Interviewer: The target is a putative ribonuclease H-like domain-containing protein from Rosa.

Target sequence: MARHDEYMQANRSAAISFQDRSQPKKHWTPPADGFLKLNADGSFLPSIPYGGTGGVIRDSHGQFIAGFSCRMEFVSSPLHIELLALKNGLELLQAMQITRAVVESDCLLAVQAINLTVGELSSLSALITDLQSLLAATTEVELYFVPRQANVVAHRLASCSYESNINVDWFVNAPKFISDALMYDFHRI

Starting minibinder: DDDSDTETKLLRALKAALEGSGMDPETIEAVIEAFKKNGGLISPTAVLRFSEYAKRKFERRRRRR

Modelled complex:
């Protein structure tokens, strides 16, 4: 019960803060039973000729199922790499025939563009259309915004591609460099 | 002769398709284990779709080289 008490205390502190600011959660939570959760993030630095995508798929017990880290060329903006990260993750969900998923991004503009079709994003409209098609092809999928504190594993995976110039998927066995972030999220369940 | 035998045949087909895509043996075994862990996700459609995904990943890597 120490884990439950720790979770409840963290949630109570976060709820008090977020109730004051109208924000409901602060840390990663597992999906409902029968669903998998994809967290995706993009890394972009204007001084670098490329960006990075990262993503992680976990089950209702917080167990690592799959992850990716991919360097992307010809990235024009932070929004662009965030959308590419979501596309990479949705393509992996489709490839694995995952039909019930929750998808999370810490980029509010990306979530709004995909869910609500915000007009000022027309330069990326083809990519947004692709993302909408990938979501529509999945039986049960929802896309939500989350704060960065709930997206740390994905962020590390995105940063890894930037630092290491890699294009790698992992299945079942997570890479060592995200082990502490995975355990941090798991212990807060 | 049962669901286990059918699943084993589908996993072998997936392995063969991934070998054809150029994926390294260690990654292939991890993919096979992920499908086993997810139980009931392996199907002829899963073999086809994951093979297409793997080909795209290797073509993306090769464009710069």
């Amino acid at each position: 019960m120490a884990r439950h008490d720790e979770y409840m205390q963290a949630n109570r502190s976060a709820a008090i803060s977020f109730q004051d600011r109208s924000q409901p959660k602060k840390h990663w939570t597992p999906p409902a039973d029968g669903f998998l959760k994809l967290n995706a993030d993009g890394s972009f630095l204007p001084s670098i000729p490329y960006g990075g995508t990262g993503g992680v798929i976990r089950d209702s017990h917080g167990q690592f199922i799959a992850g990716f880290s991919c360097r992307m060329e010809f990235v024009s903006s932070p929004l662009h790499i965030e959308l590419l990260a979501l596309k990479n993750g949705l393509e992996l969900l489709q490839a694995m025939q995952i039909t019930r998923a929750v998808v999370e991004s810490d980029c509010l503009l990306a979530v709004q563009a995909i869910n609500l079709t915000v007009g000022e994003l027309s330069s990326l409209s083809a990519l947004i259309t692709d993302l909408q098609s990938l979501l529509a092809a999945t039986t049960e999928v929802e896309l939500y915004f989350v704060p960065r504190q709930a997206n740390v594993v994905a962020h590390r995976l995105a940063s890894c591609s930037y630092e290491s110039n890699i294009n790698v998927d992992w299945f079942v066995n997570a890479p060592k460099f995200i082990s502490d972030a995975l355990m941090y999220d798991f212990h807060r369940i | 002769d049962d669901d286990s035998d059918t699943e084993t045949k589908l996993l072998r087909a997936l392995k063969a398709a991934l070998e054809g895509s150029g994926m390294d043996p260690e990654t292939i075994e991890a993919v096979i284990e992920a499908f086993k862990k997810n139980g009931g996700l392996i199907s002829p459609t899963a073999v086809l779709r994951f093979s297409e995904y793997a080909k795209r990943k290797f073509e993306r890597r090769r464009r710069r080289r």

Designer: All structures and binding effects here are computed predictions, not measurements.

Interviewer: Is giving the binder tryptophan in place of Lys37 and threonine in place of Arg49 bad news for binding?

Designer: Yes, predicted binding suffers, so the start remains the running best. Lys37, in helix 2, hydrogen-bonds to target Gln63, while Arg49, in helix 3, only grazes the target. The variant cannot be placed reliably, so contacts don't reveal which change hurts.

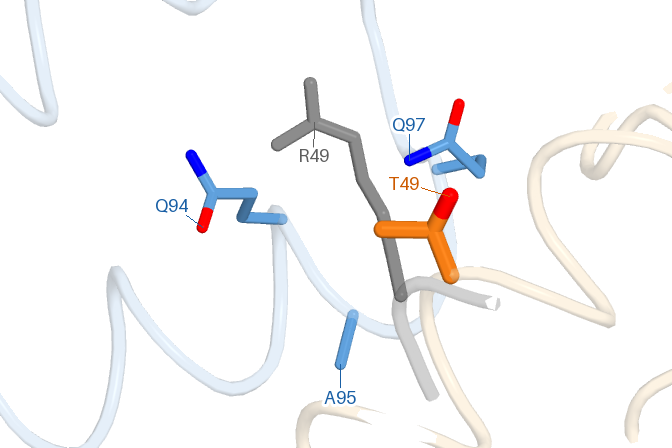
Threonine in place of Arg49, overlaid on the earlier pose near target Gln94, Ala95 and Gln97, with the old side chain gray, the new one orange and target residues blue. Each close-up shows one of several predicted models, with close polar atoms joined by dashes; the text goes by what most predictions agree on, which may be fewer bonds.

Interviewer: Does asparagine in place of Ala30 make the association less stable?

Designer: No, the modelled association becomes far more stable, making this the running best. Alanine, in helix 2, rests against target Phe171. Asparagine keeps that contact, reaches target Val172 and hydrogen-bonds to Phe171's backbone. A small amide probably suits a spot where backbone lies exposed beside hydrophobic side chains.

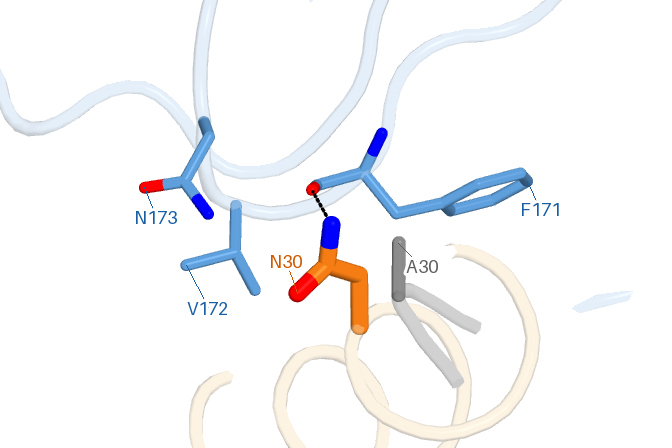
Asparagine in place of Ala30, with target Phe171, Val172 and Asn173.

Interviewer: What happens to affinity with methionine in place of Val31 and arginine in place of Lys37?

Designer: Predicted affinity rises, and both helix 2 changes carry forward. Methionine meets target Phe171 as valine does, perhaps fitting the ring more flexibly. Lys37 by now lies against target Ile65, whereas arginine just brushes target Val172. Binder Thr27 and Asn38 gain contacts with target Phe171 and Leu36, while helix 3 loses some. Neither change can be credited alone.

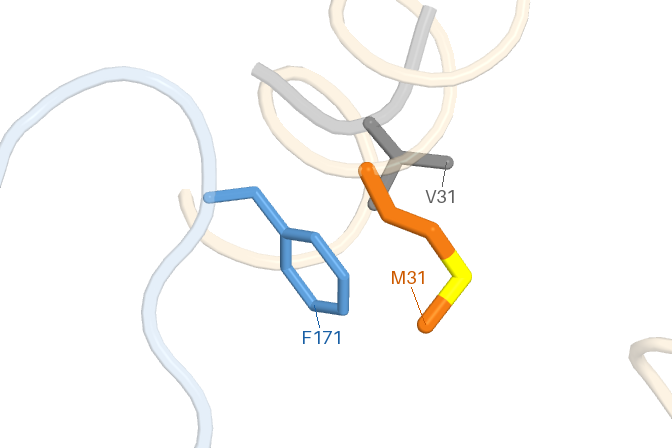
Methionine in place of Val31, with target Phe171.

Interviewer: Take methionine in place of Asn30 with glutamine in place of Ala34: better, worse or a tie?

Designer: Far worse, by prediction. Both original residues sit against target Phe171, and Asn30 also touches target Val172. The variant has no dependable bound structure. Longer side chains may crowd this part of helix 2, though either could be responsible.

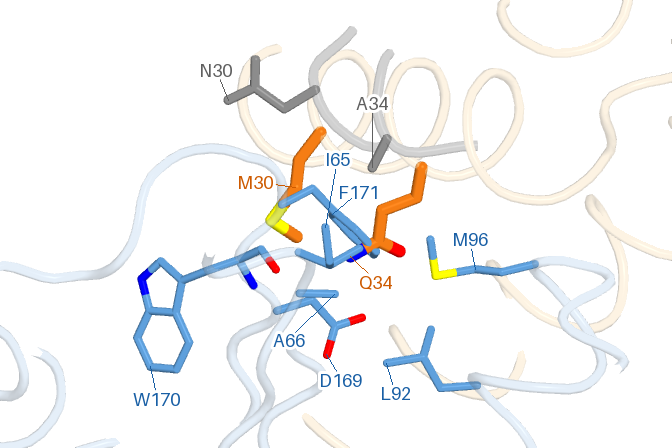
Methionine in place of Asn30 and glutamine in place of Ala34, overlaid on the earlier pose near target Ile65, Met96 and Phe171.

Interviewer: Were the binder to carry glutamine in place of Gly40, how would it fare?

Designer: Likely far worse than the running best. This loop glycine skims target Gln97, and glutamine makes fuller contact. But binder Asn38 leaves target Leu36, Arg56 loses its salt bridge to target Glu91, and Arg61 its hydrogen bond to target Asn167. Glycine may permit a turn that positions the helices.

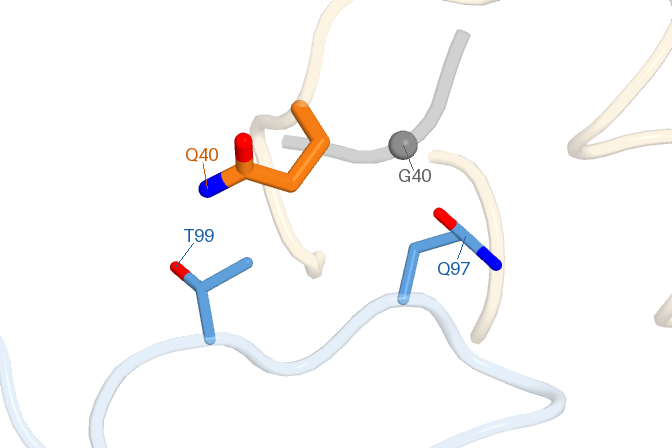
Glutamine in place of Gly40, with target Gln97 and Thr99.

Interviewer: Do methionine in place of Tyr53 and tyrosine in place of Arg60 make a better binder?

Designer: No, the prediction is a much worse one. In helix 3, Tyr53 lies against target Glu91, Leu92 and Ala95 and hydrogen-bonds to Asp169, while Arg60 hardly reaches target Asn88. The variant's placement is uncertain. Losing Tyr53 seems the likelier cause, but the changes come together.

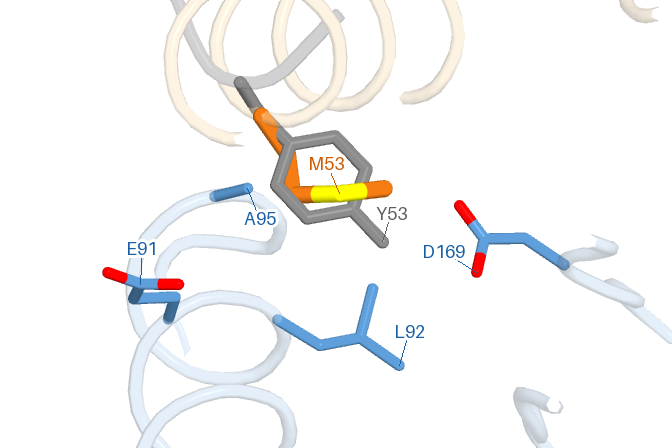
Methionine in place of Tyr53, with target Glu91, Leu92, Ala95 and Asp169.

Interviewer: Frankly, is tyrosine in place of Glu33 bad news?

Designer: No, it's neutral news: predicted binding is about the same, and Glu33 stays. Either side chain leans from helix 2 onto target Val172, so the ring appears to add little.

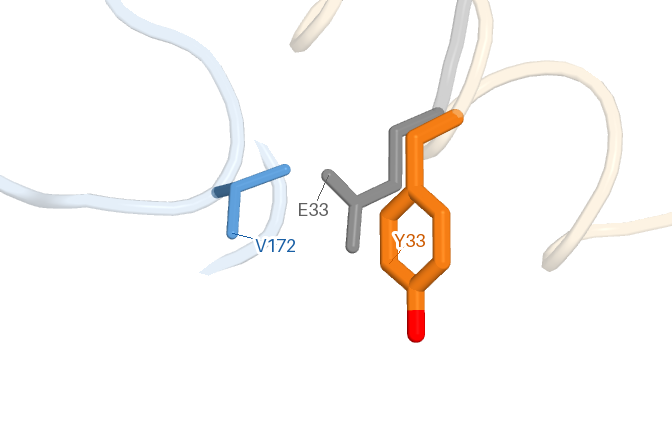
Tyrosine in place of Glu33, with target Val172.

Interviewer: Does leucine in place of Ser43 destabilize the association?

Designer: Yes, it is computed to be much less stable. Ser43, in the loop, makes only glancing contact with target Gln97, and the variant finds no convincing placement, so contacts don't explain the drop. A small polar residue might help shape the loop.

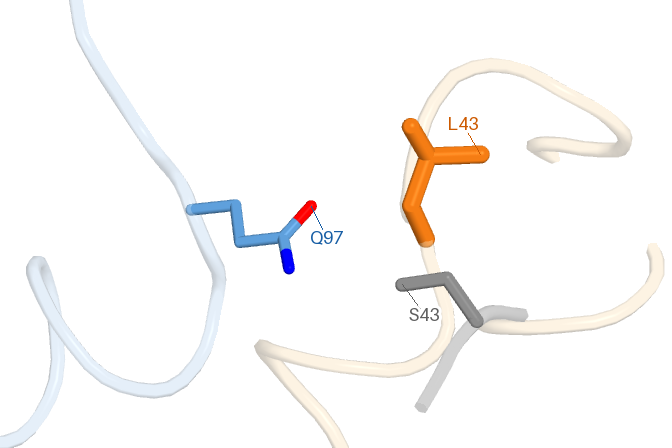
Leucine in place of Ser43, overlaid on the earlier pose near target Gln97.

Interviewer: How does affinity respond to arginine in place of Thr27 plus tyrosine in place of Glu33?

Designer: Predicted affinity falls. Thr27, in helix 2, touches target Phe171; arginine instead reaches target Val168 and hydrogen-bonds to the backbone of Asp169. Binder Arg61 also loses its bond to target Asn167. Tyrosine keeps the contact with target Val172 and is neutral alone, which points to the arginine, perhaps because it leaves Phe171 less covered.

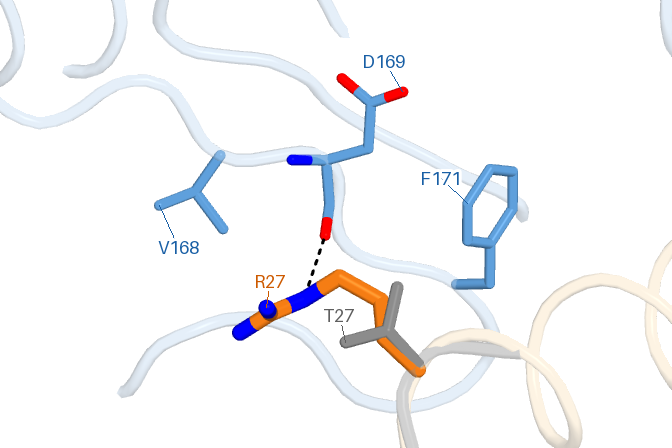
Arginine in place of Thr27, with target Val168, Asp169 and Phe171.

Interviewer: How would you tag valine in place of Phe35: better, worse or tie?

Designer: Worse, as modelled. Phe35 extends from helix 2 onto target Met96 and Gln97. Valine scarcely reaches them, and binder Arg61 again loses its hydrogen bond. Valine is hydrophobic too, but apparently too short.

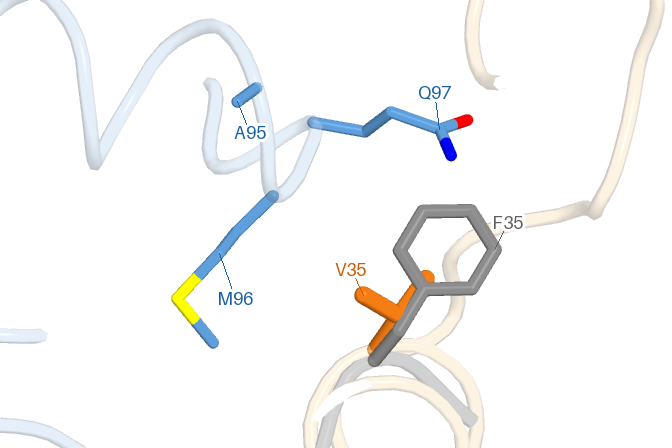
Valine in place of Phe35, with target Ala95, Met96 and Gln97.

Interviewer: With histidine in place of Tyr53, how would the binder compare with the running best?

Designer: It is expected to fare far worse, and no trustworthy bound arrangement emerges. This time position 53 changes alone. Histidine is aromatic and can hydrogen-bond, but probably lacks the size to cover target Leu92 and Ala95 while reaching Asp169.

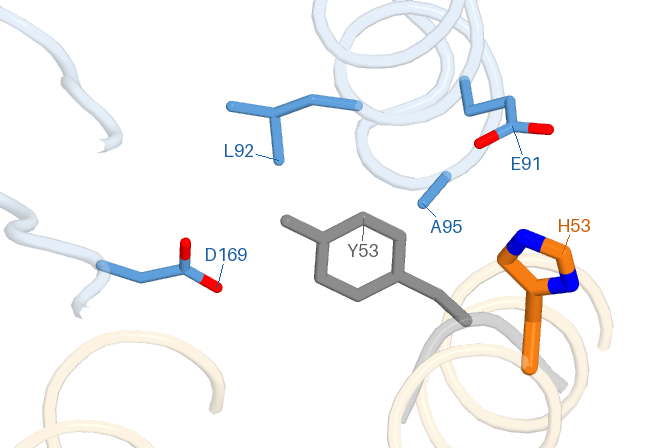
Histidine in place of Tyr53, overlaid on the earlier pose near target Glu91, Leu92, Ala95 and Asp169.

Interviewer: Is it a better binder with asparagine in place of Lys57 and tryptophan in place of Arg61?

Designer: No, a far worse one in the predictions. From helix 3, Lys57 forms a salt bridge with target Asp169, and Arg61 hydrogen-bonds to the backbone of target Asn167. Where the variant sits is unclear. Removing both long, positive side chains plausibly loosens this end of the helix.

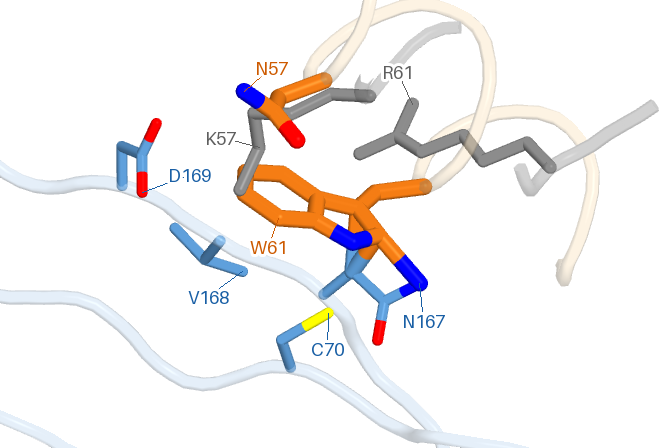
Asparagine in place of Lys57 and tryptophan in place of Arg61, with target Cys70, Asn167, Val168 and Asp169.

Interviewer: Is serine in place of Arg49, with arginine in place of Lys57, bad news?

Designer: No, good news: predicted binding rises, and this design becomes the running best. Position 49 stays on the fringe. Arg57 retains the salt bridge to target Asp169 and adds contacts with target Cys70, Asn88 and Asn167, hydrogen-bonding to Asn88's backbone and, through its own backbone, to Asn167. Binder Phe58 settles onto target Asn167 and Asp169, though binder Asn38 and Arg61 lose contacts. Arginine's broad charged tip may explain the gain, but serine could contribute.

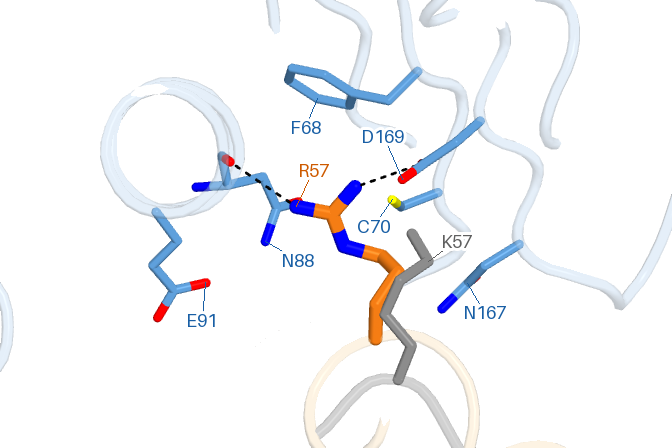
Arginine in place of Lys57, with target Cys70, Asn88, Asn167 and Asp169.

Interviewer: Do valine in place of Met31 and phenylalanine in place of Glu33 make the association less stable?

Designer: Yes, predicted stability drops sharply. The two positions still touch target Phe171 and Val172, respectively. Binder Phe50 regains Phe171, but Phe35 loses target Gln97, and Arg57 loses target Cys70 and the hydrogen bond to Asn88. That suggests a shift in how the binder sits, which either change might cause.

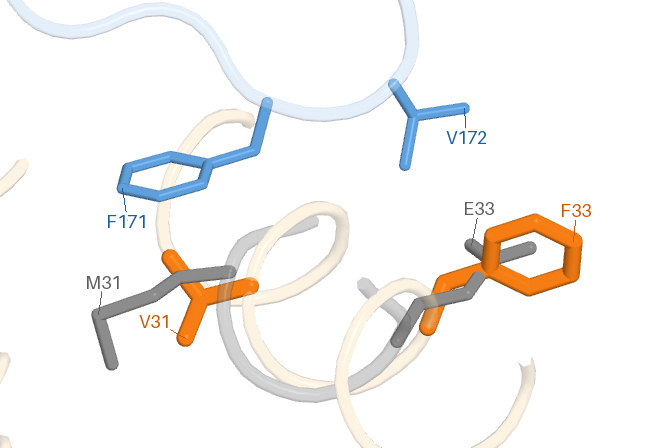
Valine in place of Met31 and phenylalanine in place of Glu33, with target Phe171 and Val172.

Interviewer: What happens to affinity with proline in place of Gly39 and glutamate in place of Arg60?

Designer: Computed affinity falls steeply. Neither residue at loop position 39 holds a lasting contact. Arg60 grazes target Glu73, whereas glutamate hydrogen-bonds to target Asn167. Other contacts appear too, but binder Thr27, Asn30 and Phe35 lose target Phe171, Val172 and Gln97, respectively. Rigid proline may distort the loop, or glutamate may sit poorly near the target's acidic residues.

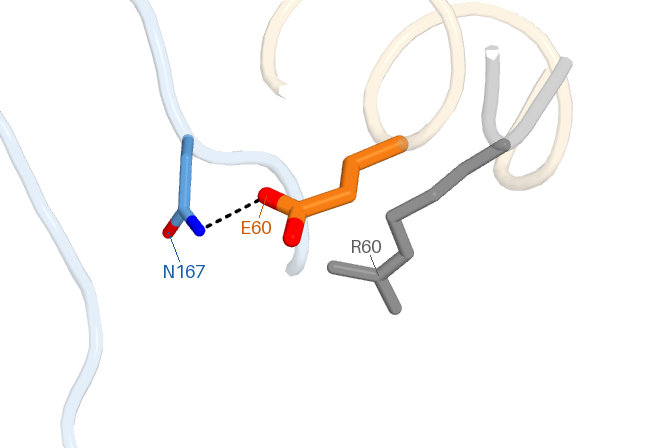
Glutamate in place of Arg60 near target Asn167, with the old binder overlaid on the new pose.

Interviewer: Better, worse or tie for arginine in place of Glu33 with phenylalanine in place of Tyr53?

Designer: Worse, by a wide predicted margin. Arginine nearly loses touch with target Val172. Phenylalanine keeps target Leu92 but loses Glu91, Ala95 and the hydrogen bond to Asp169, and binder Arg57 and Phe58 shed contacts too. The missing hydroxyl is a plausible cause, although this design doesn't isolate it.

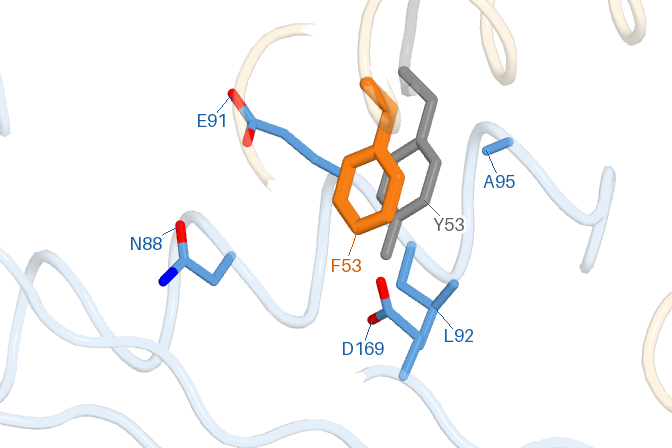
Phenylalanine in place of Tyr53, with target Asn88, Glu91, Leu92, Ala95 and Asp169.

Interviewer: Which design is best overall?

Designer: The one carrying Asn30, Met31, Arg37, Ser49 and Arg57. It is predicted to bind far better than the start, with a confidently modelled interface.

Its sequence: DDDSDTETKLLRALKAALEGSGMDPETIENMIEAFKRNGGLISPTAVLSFSEYAKRRFERRRRRR

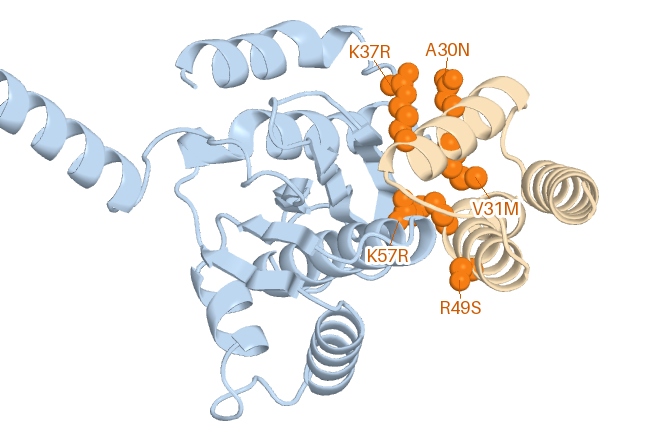
The whole final complex, with the target pale blue, the binder pale orange and side chains that differ from the start as orange spheres.

Interviewer: What does this target want from a binder?

Designer: The predictions favor a close fit of helix 2 around target Phe171, through Thr27, a compact amide at 30, methionine at 31 and a small alanine at 34. Position 33 accepts glutamate or tyrosine, while 35 prefers a large hydrophobic side chain against target Met96.

On helix 3, they favor tyrosine at 53 and arginine at 57, both combining packing with a polar link to target Asp169. Binder Phe50 and Phe58 add packing, and Arg56 pairs with target Glu91. Support for the choices at 27, 31, 34 and 57 comes from paired changes, so it is less direct.

They disfavor replacing Tyr53, shrinking Phe35 or enlarging the small loop residues Gly40, Ser43 and possibly Gly39, even where a change brings a new contact.